The target is a YdhG-like domain-containing protein from Eubacteriales: MKSKYTLKTQPTDKDPMQVIDSIPDEKKQADAKTLLDIFEKTVGKPPVVWGEKFIGYGTCKYRCASGYSGEIYATGFSVTKRKITLHLYLDEPELQSYLKRLGKTTSGKSCVYINKLADIDTSVLAEMLGKAMSYASKLSDKDA

The starting design is a minibinder of 66 residues: SRDERLVAISKRLIYMEFGDEKYEELSKEVEKIAKEKSAAKASALAIEYVHHQKSADELMAALKKL

The site is built largely from the target's strands and loops. Helix 1 of the binder lies across target Y62, I72, Y73 and H87, helix 2 meets the target loop bearing K109 and S110, and helix 3 rests against target L7, Y62 and Y68.

Every structure and outcome described here comes from computation rather than measurement. Each step is compared with the parent sequence, meaning the best design up to that point.

## Step 1: K11→Y

Binder K11, in helix 1, forms a salt bridge with target D91. With K11→Y, the predictions suggest, the binder may well bind the target more avidly, and this variant becomes the parent sequence.

The tyrosine gives up the salt bridge to lie against target K109. Binder R12 trades its hydrogen bond to target Y89 for bonds to S110 and the L88 backbone, and binder E31 no longer sits near the like charge of target D91. A broad, uncharged ring probably suits the hydrocarbon stem of K109 better than another lysine does.

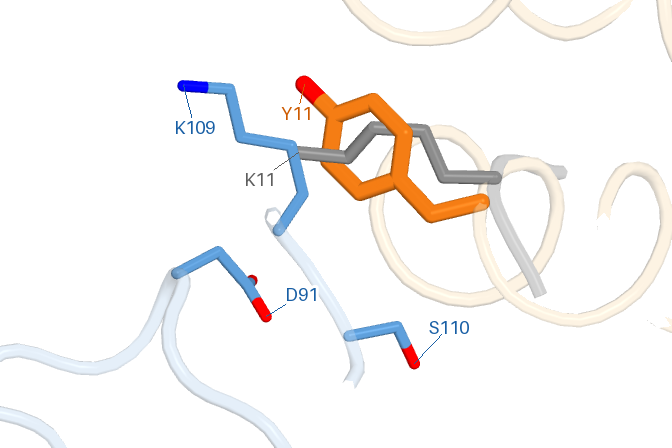
K11→Y beside target D91, K109 and S110, with the old side chain in gray, the new in orange and target residues in blue. The close-ups each come from a single predicted structure, whose polar contacts are dashed; the text goes by what most predictions agree on, which may be fewer bonds.

## Step 2: H51→Y

In helix 3, binder H51 touches target Y5, L7, Y62 and Y68, hydrogen bonding to Y62 and the Y5 backbone. Once H51→Y is made, the predicted interaction is preserved, and the parent sequence stays.

Tyrosine keeps those neighbors, adds target T6 and moves the backbone bond to target S69. One polar ring apparently substitutes for another.

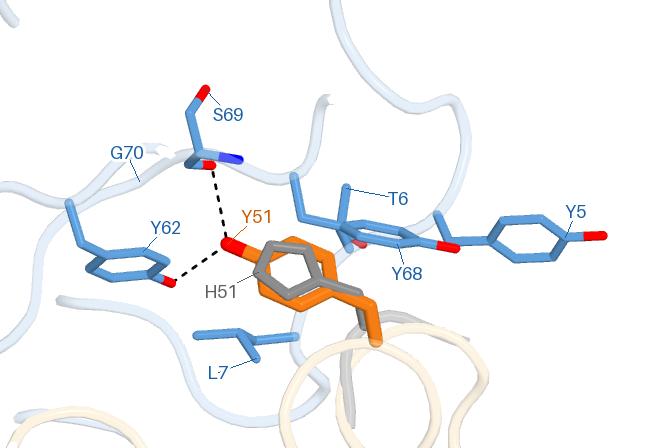
H51→Y among target Y5, L7, Y62, Y68 and S69.

## Step 3: D20→E

Binder D20, in the loop after helix 1, pairs with target K83. D20→E seems to leave predicted affinity intact and is not adopted.

Glutamate retains the salt bridge and also reaches target Y113, suggesting that either length of acid serves here.

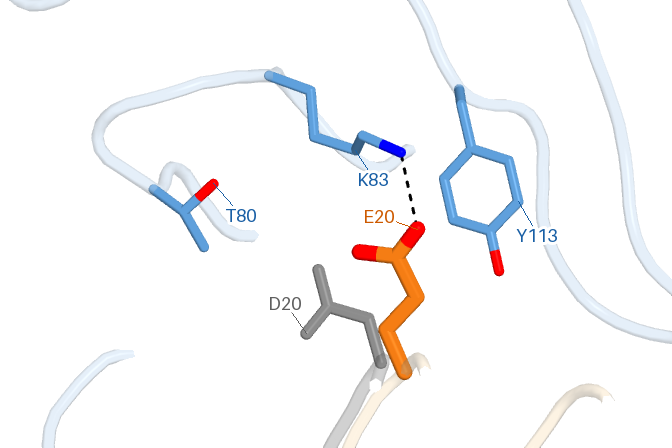
D20→E near target K83 and Y113.

## Step 4: A8→M and E24→D

Binder A8 in helix 1 touches target L139, while binder E24 in helix 2 hydrogen bonds to target Y113. With A8→M and E24→D, the binder is expected to bind just as before, so neither is kept.

Methionine extends to target Y89 and D91, while the shorter acid loses Y113. A gain may offset a loss, or both may matter little.

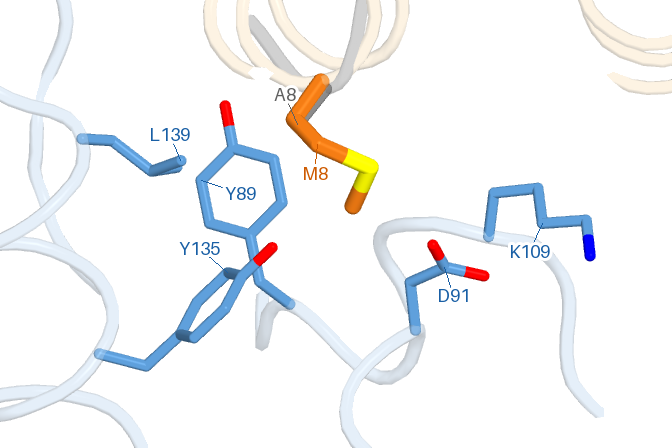
A8→M beside target Y89, D91 and L139.

## Step 5: Y11→L and H51→Y

Binder Y11 rests on target K109, and binder H51 sits among target Y5, L7, Y62 and Y68. Once Y11→L and H51→Y are made, the modelled interaction is undermined, and the pair is dropped.

Leucine still meets K109, and the new tyrosine contacts L7, Y62 and Y68 but not Y5. Since H51→Y alone is neutral, losing the tyrosine at position 11 is the likelier cause.

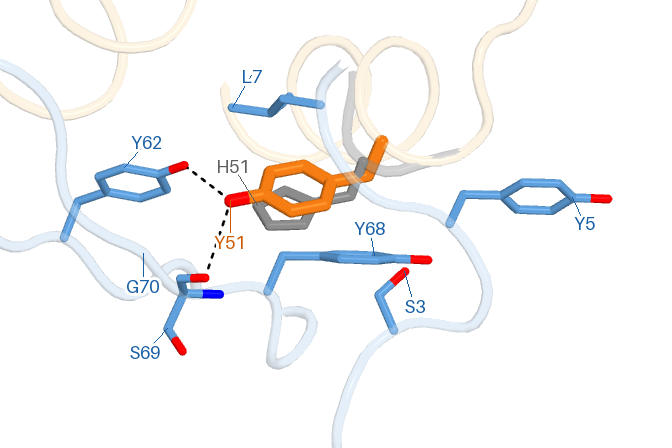
H51→Y with target Y5, L7, Y62 and Y68.

## Step 6: Y23→A and E31→I

In helix 2, binder Y23 touches target C111 and hydrogen bonds to the backbone of K109 and S110. Binder E31 forms a salt bridge with that same lysine. Together, Y23→A and E31→I seem to diminish predicted affinity and are discarded.

Alanine makes no lasting contact, and isoleucine touches K109 without pairing with its charge. Either loss could loosen the hold on this target loop.

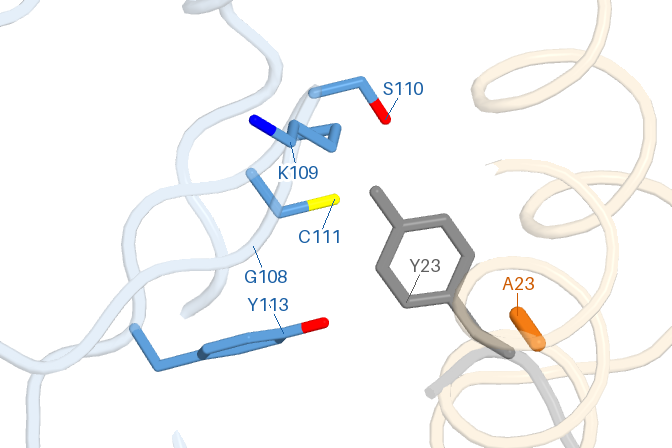
Y23→A opposite target K109, S110 and C111.

## Step 7: L6→M and E21→D

Binder L6 in helix 1 lies against target C64, while the binder's loop residue E21 has no regular partner. With L6→M and E21→D, the modelled binder may well hold the target as before, and the parent sequence stands.

Methionine keeps the C64 contact and aspartate only grazes target R82, so these conservative mutations appear to change little.

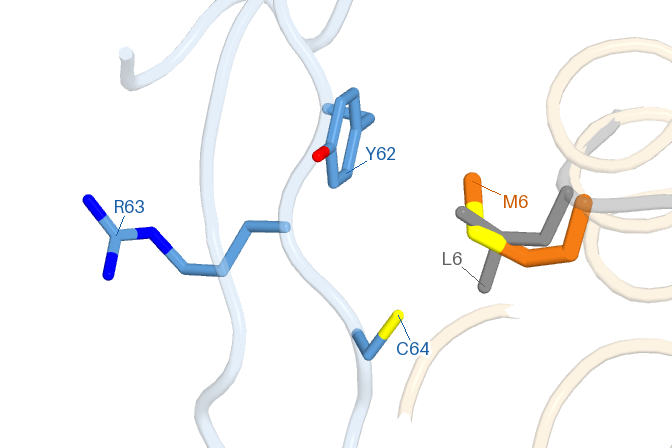
L6→M near target Y62, R63 and C64.

## Step 8: L6→Y and E24→D

Binder L6 contacts target C64, and binder E24 bonds to target Y113. Once L6→Y and E24→D are made, the computed interaction remains as in the parent sequence, which is retained.

Tyrosine spreads over target Y62, R63 and C64 and bonds to the R63 backbone. The Y113 bond disappears, however, and binder R5 and A8 leave target L139. Contact seems to be redistributed without net benefit.

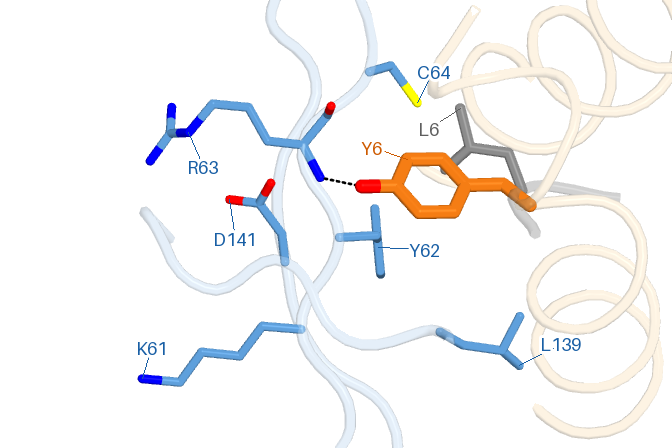
L6→Y with target Y62, R63, C64 and L139.

## Step 9: Y11→Q and E48→D

Binder Y11 lies on target K109, and binder E48 in helix 3 on target Y68. Y11→Q with E48→D seems to diminish predicted affinity sharply, and both are rejected.

Each new residue keeps its partner, and aspartate even adds a hydrogen bond to Y68. Yet binder A8 parts from target L139, and binder I9 from target C60 and I72. Poorer seating of helix 1 may contribute, though this step cannot divide the blame between the mutations.

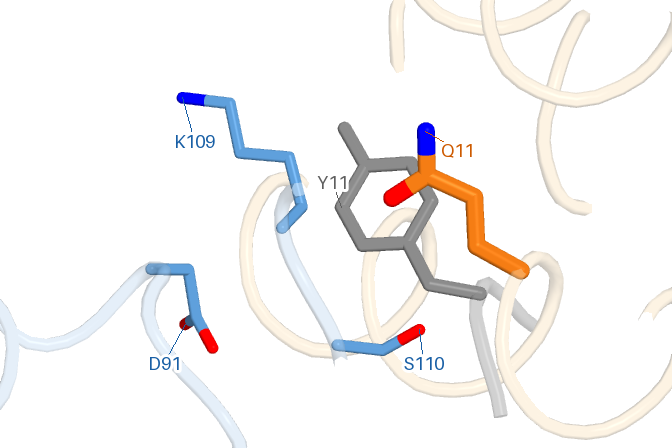
Y11→Q beside target D91, K109 and S110.

## Step 10: S27→D and H51→S

Binder S27 in helix 2 has no persistent contact, whereas binder H51 nestles among target Y5, L7, Y62 and Y68. With S27→D and H51→S, the binder is predicted to bind less avidly, and neither is carried forward.

Aspartate reaches target K109. Serine touches target Y5 and makes a backbone bond with T6, but abandons L7, Y62 and Y68. The missing ring is a plausible cause, although the aspartate may share responsibility.

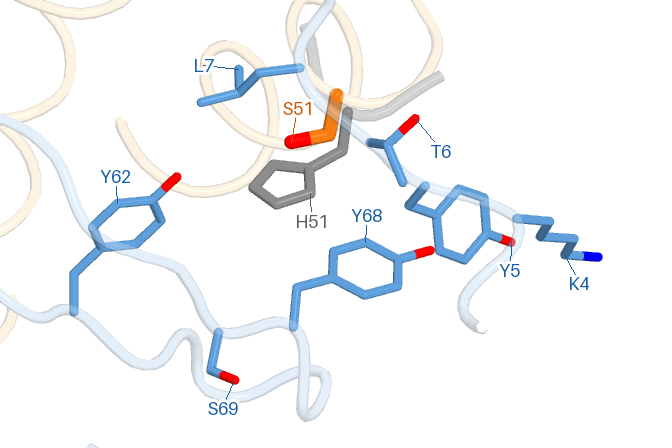
H51→S among target Y5, T6, L7, Y62 and Y68.

## Step 11: R5→S and L6→I

Early in helix 1, binder R5 touches target L139 and binder L6 touches target C64. Once R5→S and L6→I are made, the predicted interaction holds steady, leaving the parent sequence in place.

Serine still meets L139, and isoleucine shifts to target Y62. This stretch appears tolerant of different side chains.

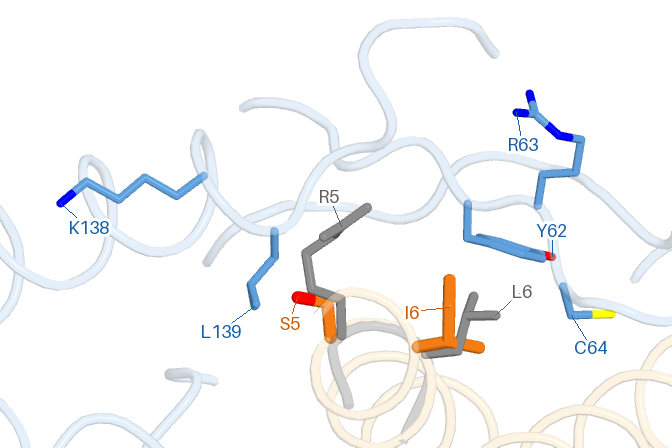
R5→S and L6→I near target Y62, C64 and L139.

## Step 12: R2→F

Binder R2, at the start of helix 1, only brushes target R63 and D141. R2→F seems to leave computed affinity unchanged and is not kept.

Phenylalanine merely skims target R63 and A65. The position is probably too peripheral for the exchange to matter.

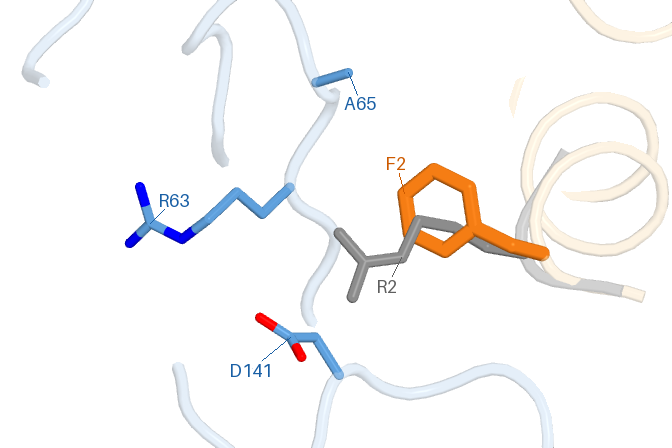
R2→F with target R63, A65 and D141.

## Step 13: E48→D

Binder E48, which leans on target Y68, now changes alone. With E48→D, the modelled binder may well bind the target less avidly, so glutamate stays.

Aspartate still touches Y68 and adds a hydrogen bond to it, so the contacts do not explain the decline. Perhaps the longer glutamate fits the ring better. The larger drop in step 9 suggests that Y11→Q carries a cost of its own.

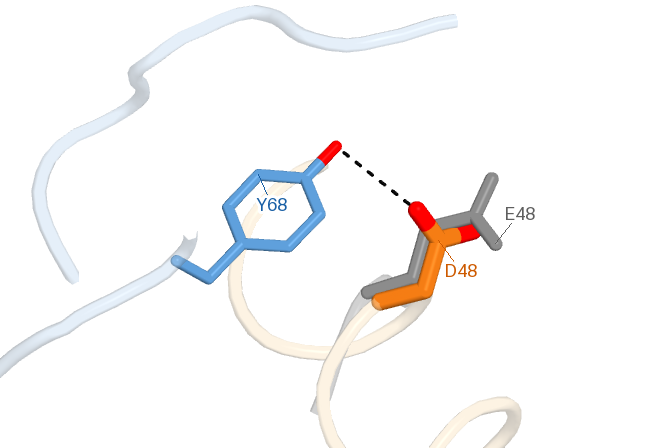
E48→D beside target Y68.

## Step 14: Y11→F and E31→K

Binder Y11 and E31 both contact target K109, the latter through a salt bridge. Once Y11→F and E31→K are made, the predicted interaction is weakened, and the pair is set aside.

Phenylalanine lies against target K109 and S110, while the new lysine touches K109 with no salt bridge. Charge reversal is a likely penalty, but its effect cannot be separated from that of the lost hydroxyl.

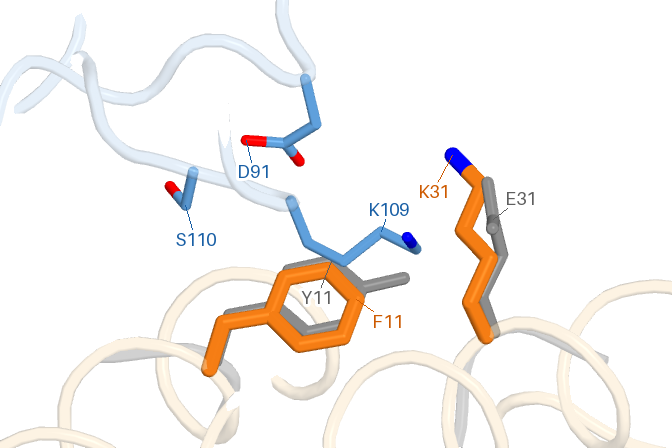
Y11→F and E31→K around target D91, K109 and S110.

## Step 15: E21→D and I47→T

Binder E21 has no stable partner on the target, and binder I47 in helix 3 touches target C64. E21→D and I47→T seem to leave modelled affinity intact, and the parent sequence continues.

Aspartate remains unengaged and threonine still meets C64. A smaller branched side chain appears sufficient there.

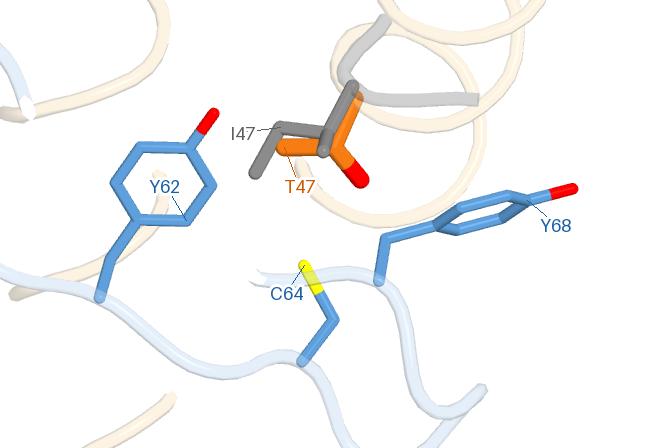
I47→T near target Y62, C64 and Y68.

## Step 16: Y11→E and E24→H

Binder Y11 rests against target K109, and binder E24 hydrogen bonds to target Y113. With Y11→E and E24→H, the binder is expected to bind less avidly, and neither is retained.

Glutamate touches K109 without forming a salt bridge, and histidine meets Y113 without the hydrogen bond. Binder I9 again leaves target C60 and I72. The result fits a preference for tyrosine at position 11, though the histidine may contribute.

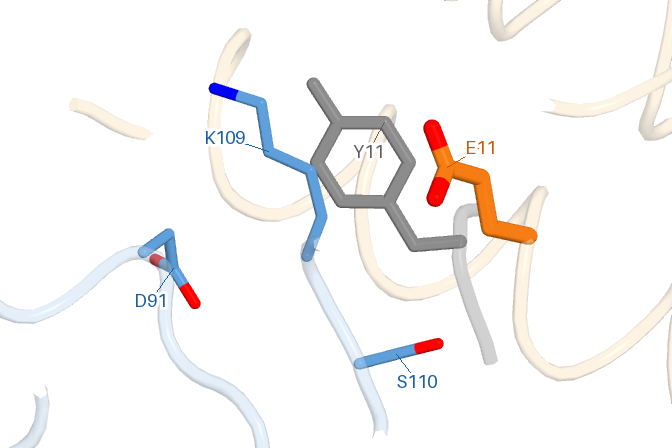
Y11→E with target D91, K109 and S110.

## Step 17: I9→A

Binder I9 in helix 1 fits against target C60, Y62 and I72. Once I9→A is made, the computed interaction is undermined, so isoleucine remains.

Alanine reaches only Y62, and binder R12 loses its bonds to target L88 and S110. A methyl group is probably too small to cover this hydrophobic patch.

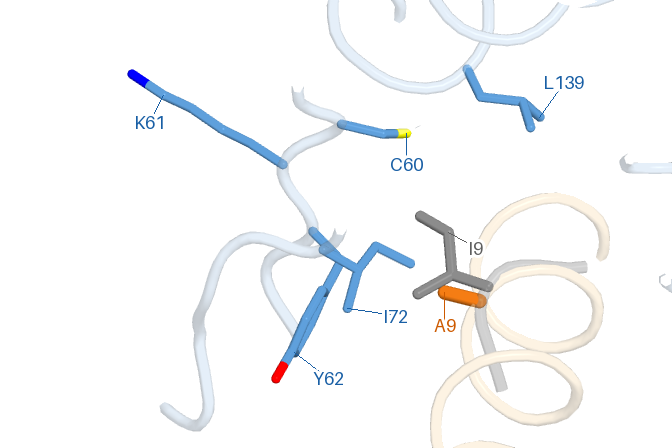
I9→A facing target C60, Y62 and I72.

## Step 18: Y15→R and E17→Y

Late in helix 1, binder Y15 contacts target F54, T85, H87 and C111, with a hydrogen bond to T85. Binder E17 hydrogen bonds to target K8 and T9. Y15→R and E17→Y seem to leave predicted affinity about the same and are not adopted.

Arginine keeps F54 and H87 and bonds to target Y113, while the new tyrosine simply rests on T9. Fresh contacts, including those of binder R2 and D3 with target C64, may compensate for the lost bonds.

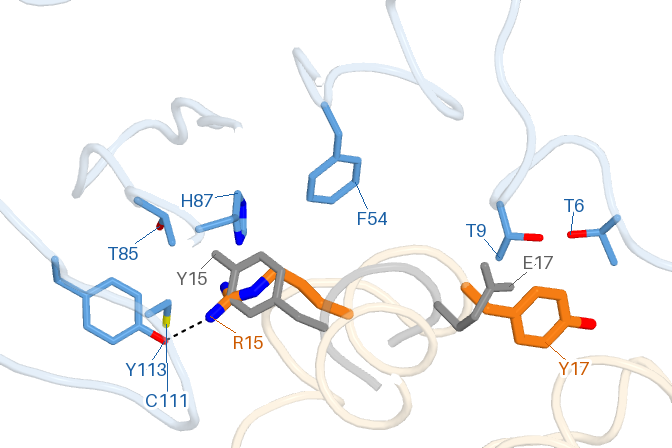
Y15→R and E17→Y with target T9, F54, T85, H87 and Y113.

## Step 19: E24→D and S27→T

In helix 2, binder E24 bonds to target Y113, while binder S27 makes no sustained contact. With E24→D and S27→T, the modelled binder may well bind the target more avidly, and both enter the parent sequence.

Threonine settles against target K109, and aspartate only grazes target G108 and Y113. Binder Y23 gains contact with target G108 and a bond to S110, giving up its bond to the K109 backbone. Threonine's extra methyl group may improve the fit to this loop. E24→D brings no gain in its earlier pairings, but neither mutation is tested alone, so the credit belongs to the pair.

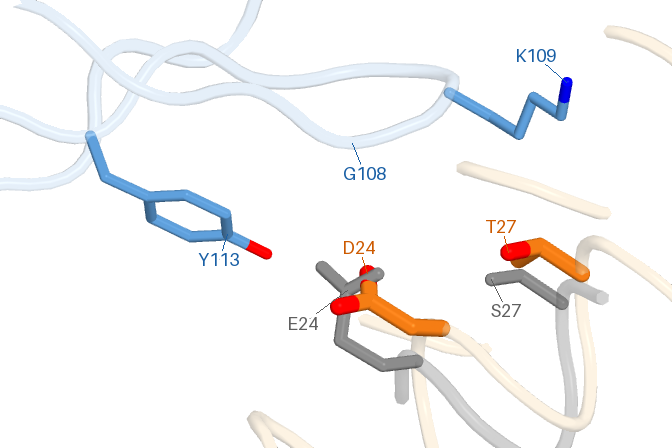
E24→D and S27→T beside target G108, K109 and Y113.

## What the target asks of a binder

The best design carries K11→Y, E24→D and S27→T, and is predicted to be far better than the start: SRDERLVAISYRLIYMEFGDEKYDELTKEVEKIAKEKSAAKASALAIEYVHHQKSADELMAALKKL

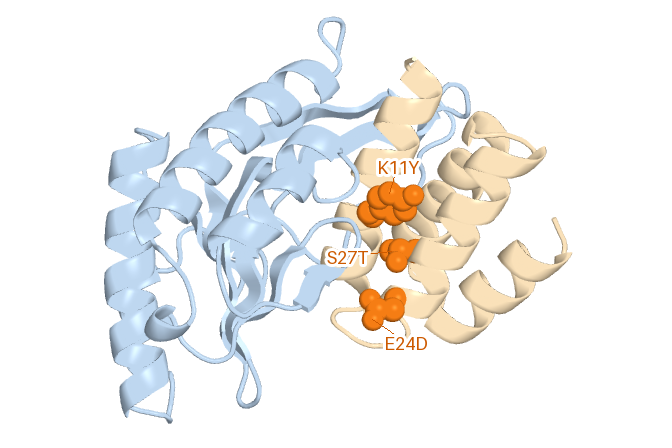
The final complex, with the target in pale blue, the binder in pale orange and side chains that differ from the start as orange spheres.

The predictions favor a binder whose helix 1 covers the hydrophobic patch around target C60, Y62 and I72, with a substantial nonpolar side chain such as isoleucine at position 9. Binder R12, L13 and M16 also sit centrally, the arginine bonding to the target backbone, although no step tests them.

Around target K109, the favored binder residues are tyrosine at 11, tyrosine at 23 for hydrogen bonds to the loop, glutamate at 31 for the salt bridge, and threonine at 27 together with aspartate at 24. Only the tyrosine at 11 is supported by a mutation made alone. Near target Y62 and Y68, the predictions favor glutamate at binder position 48 and a polar ring, histidine or tyrosine, at 51. Binder positions 2, 5, 6, 8, 15, 17, 20, 21 and 47 accept the replacements tried, mostly in pairs, without net gain.

The predictions argue against shortening binder I9 or E48. On the evidence of paired mutations, they also disfavor leucine, glutamine or glutamate at 11, removing the ring at 23 or 51, and giving up the acid at 31. An added hydrogen bond or salt bridge is by itself a poor guide to predicted affinity at this site, where the fit of the whole side chain appears to matter as well.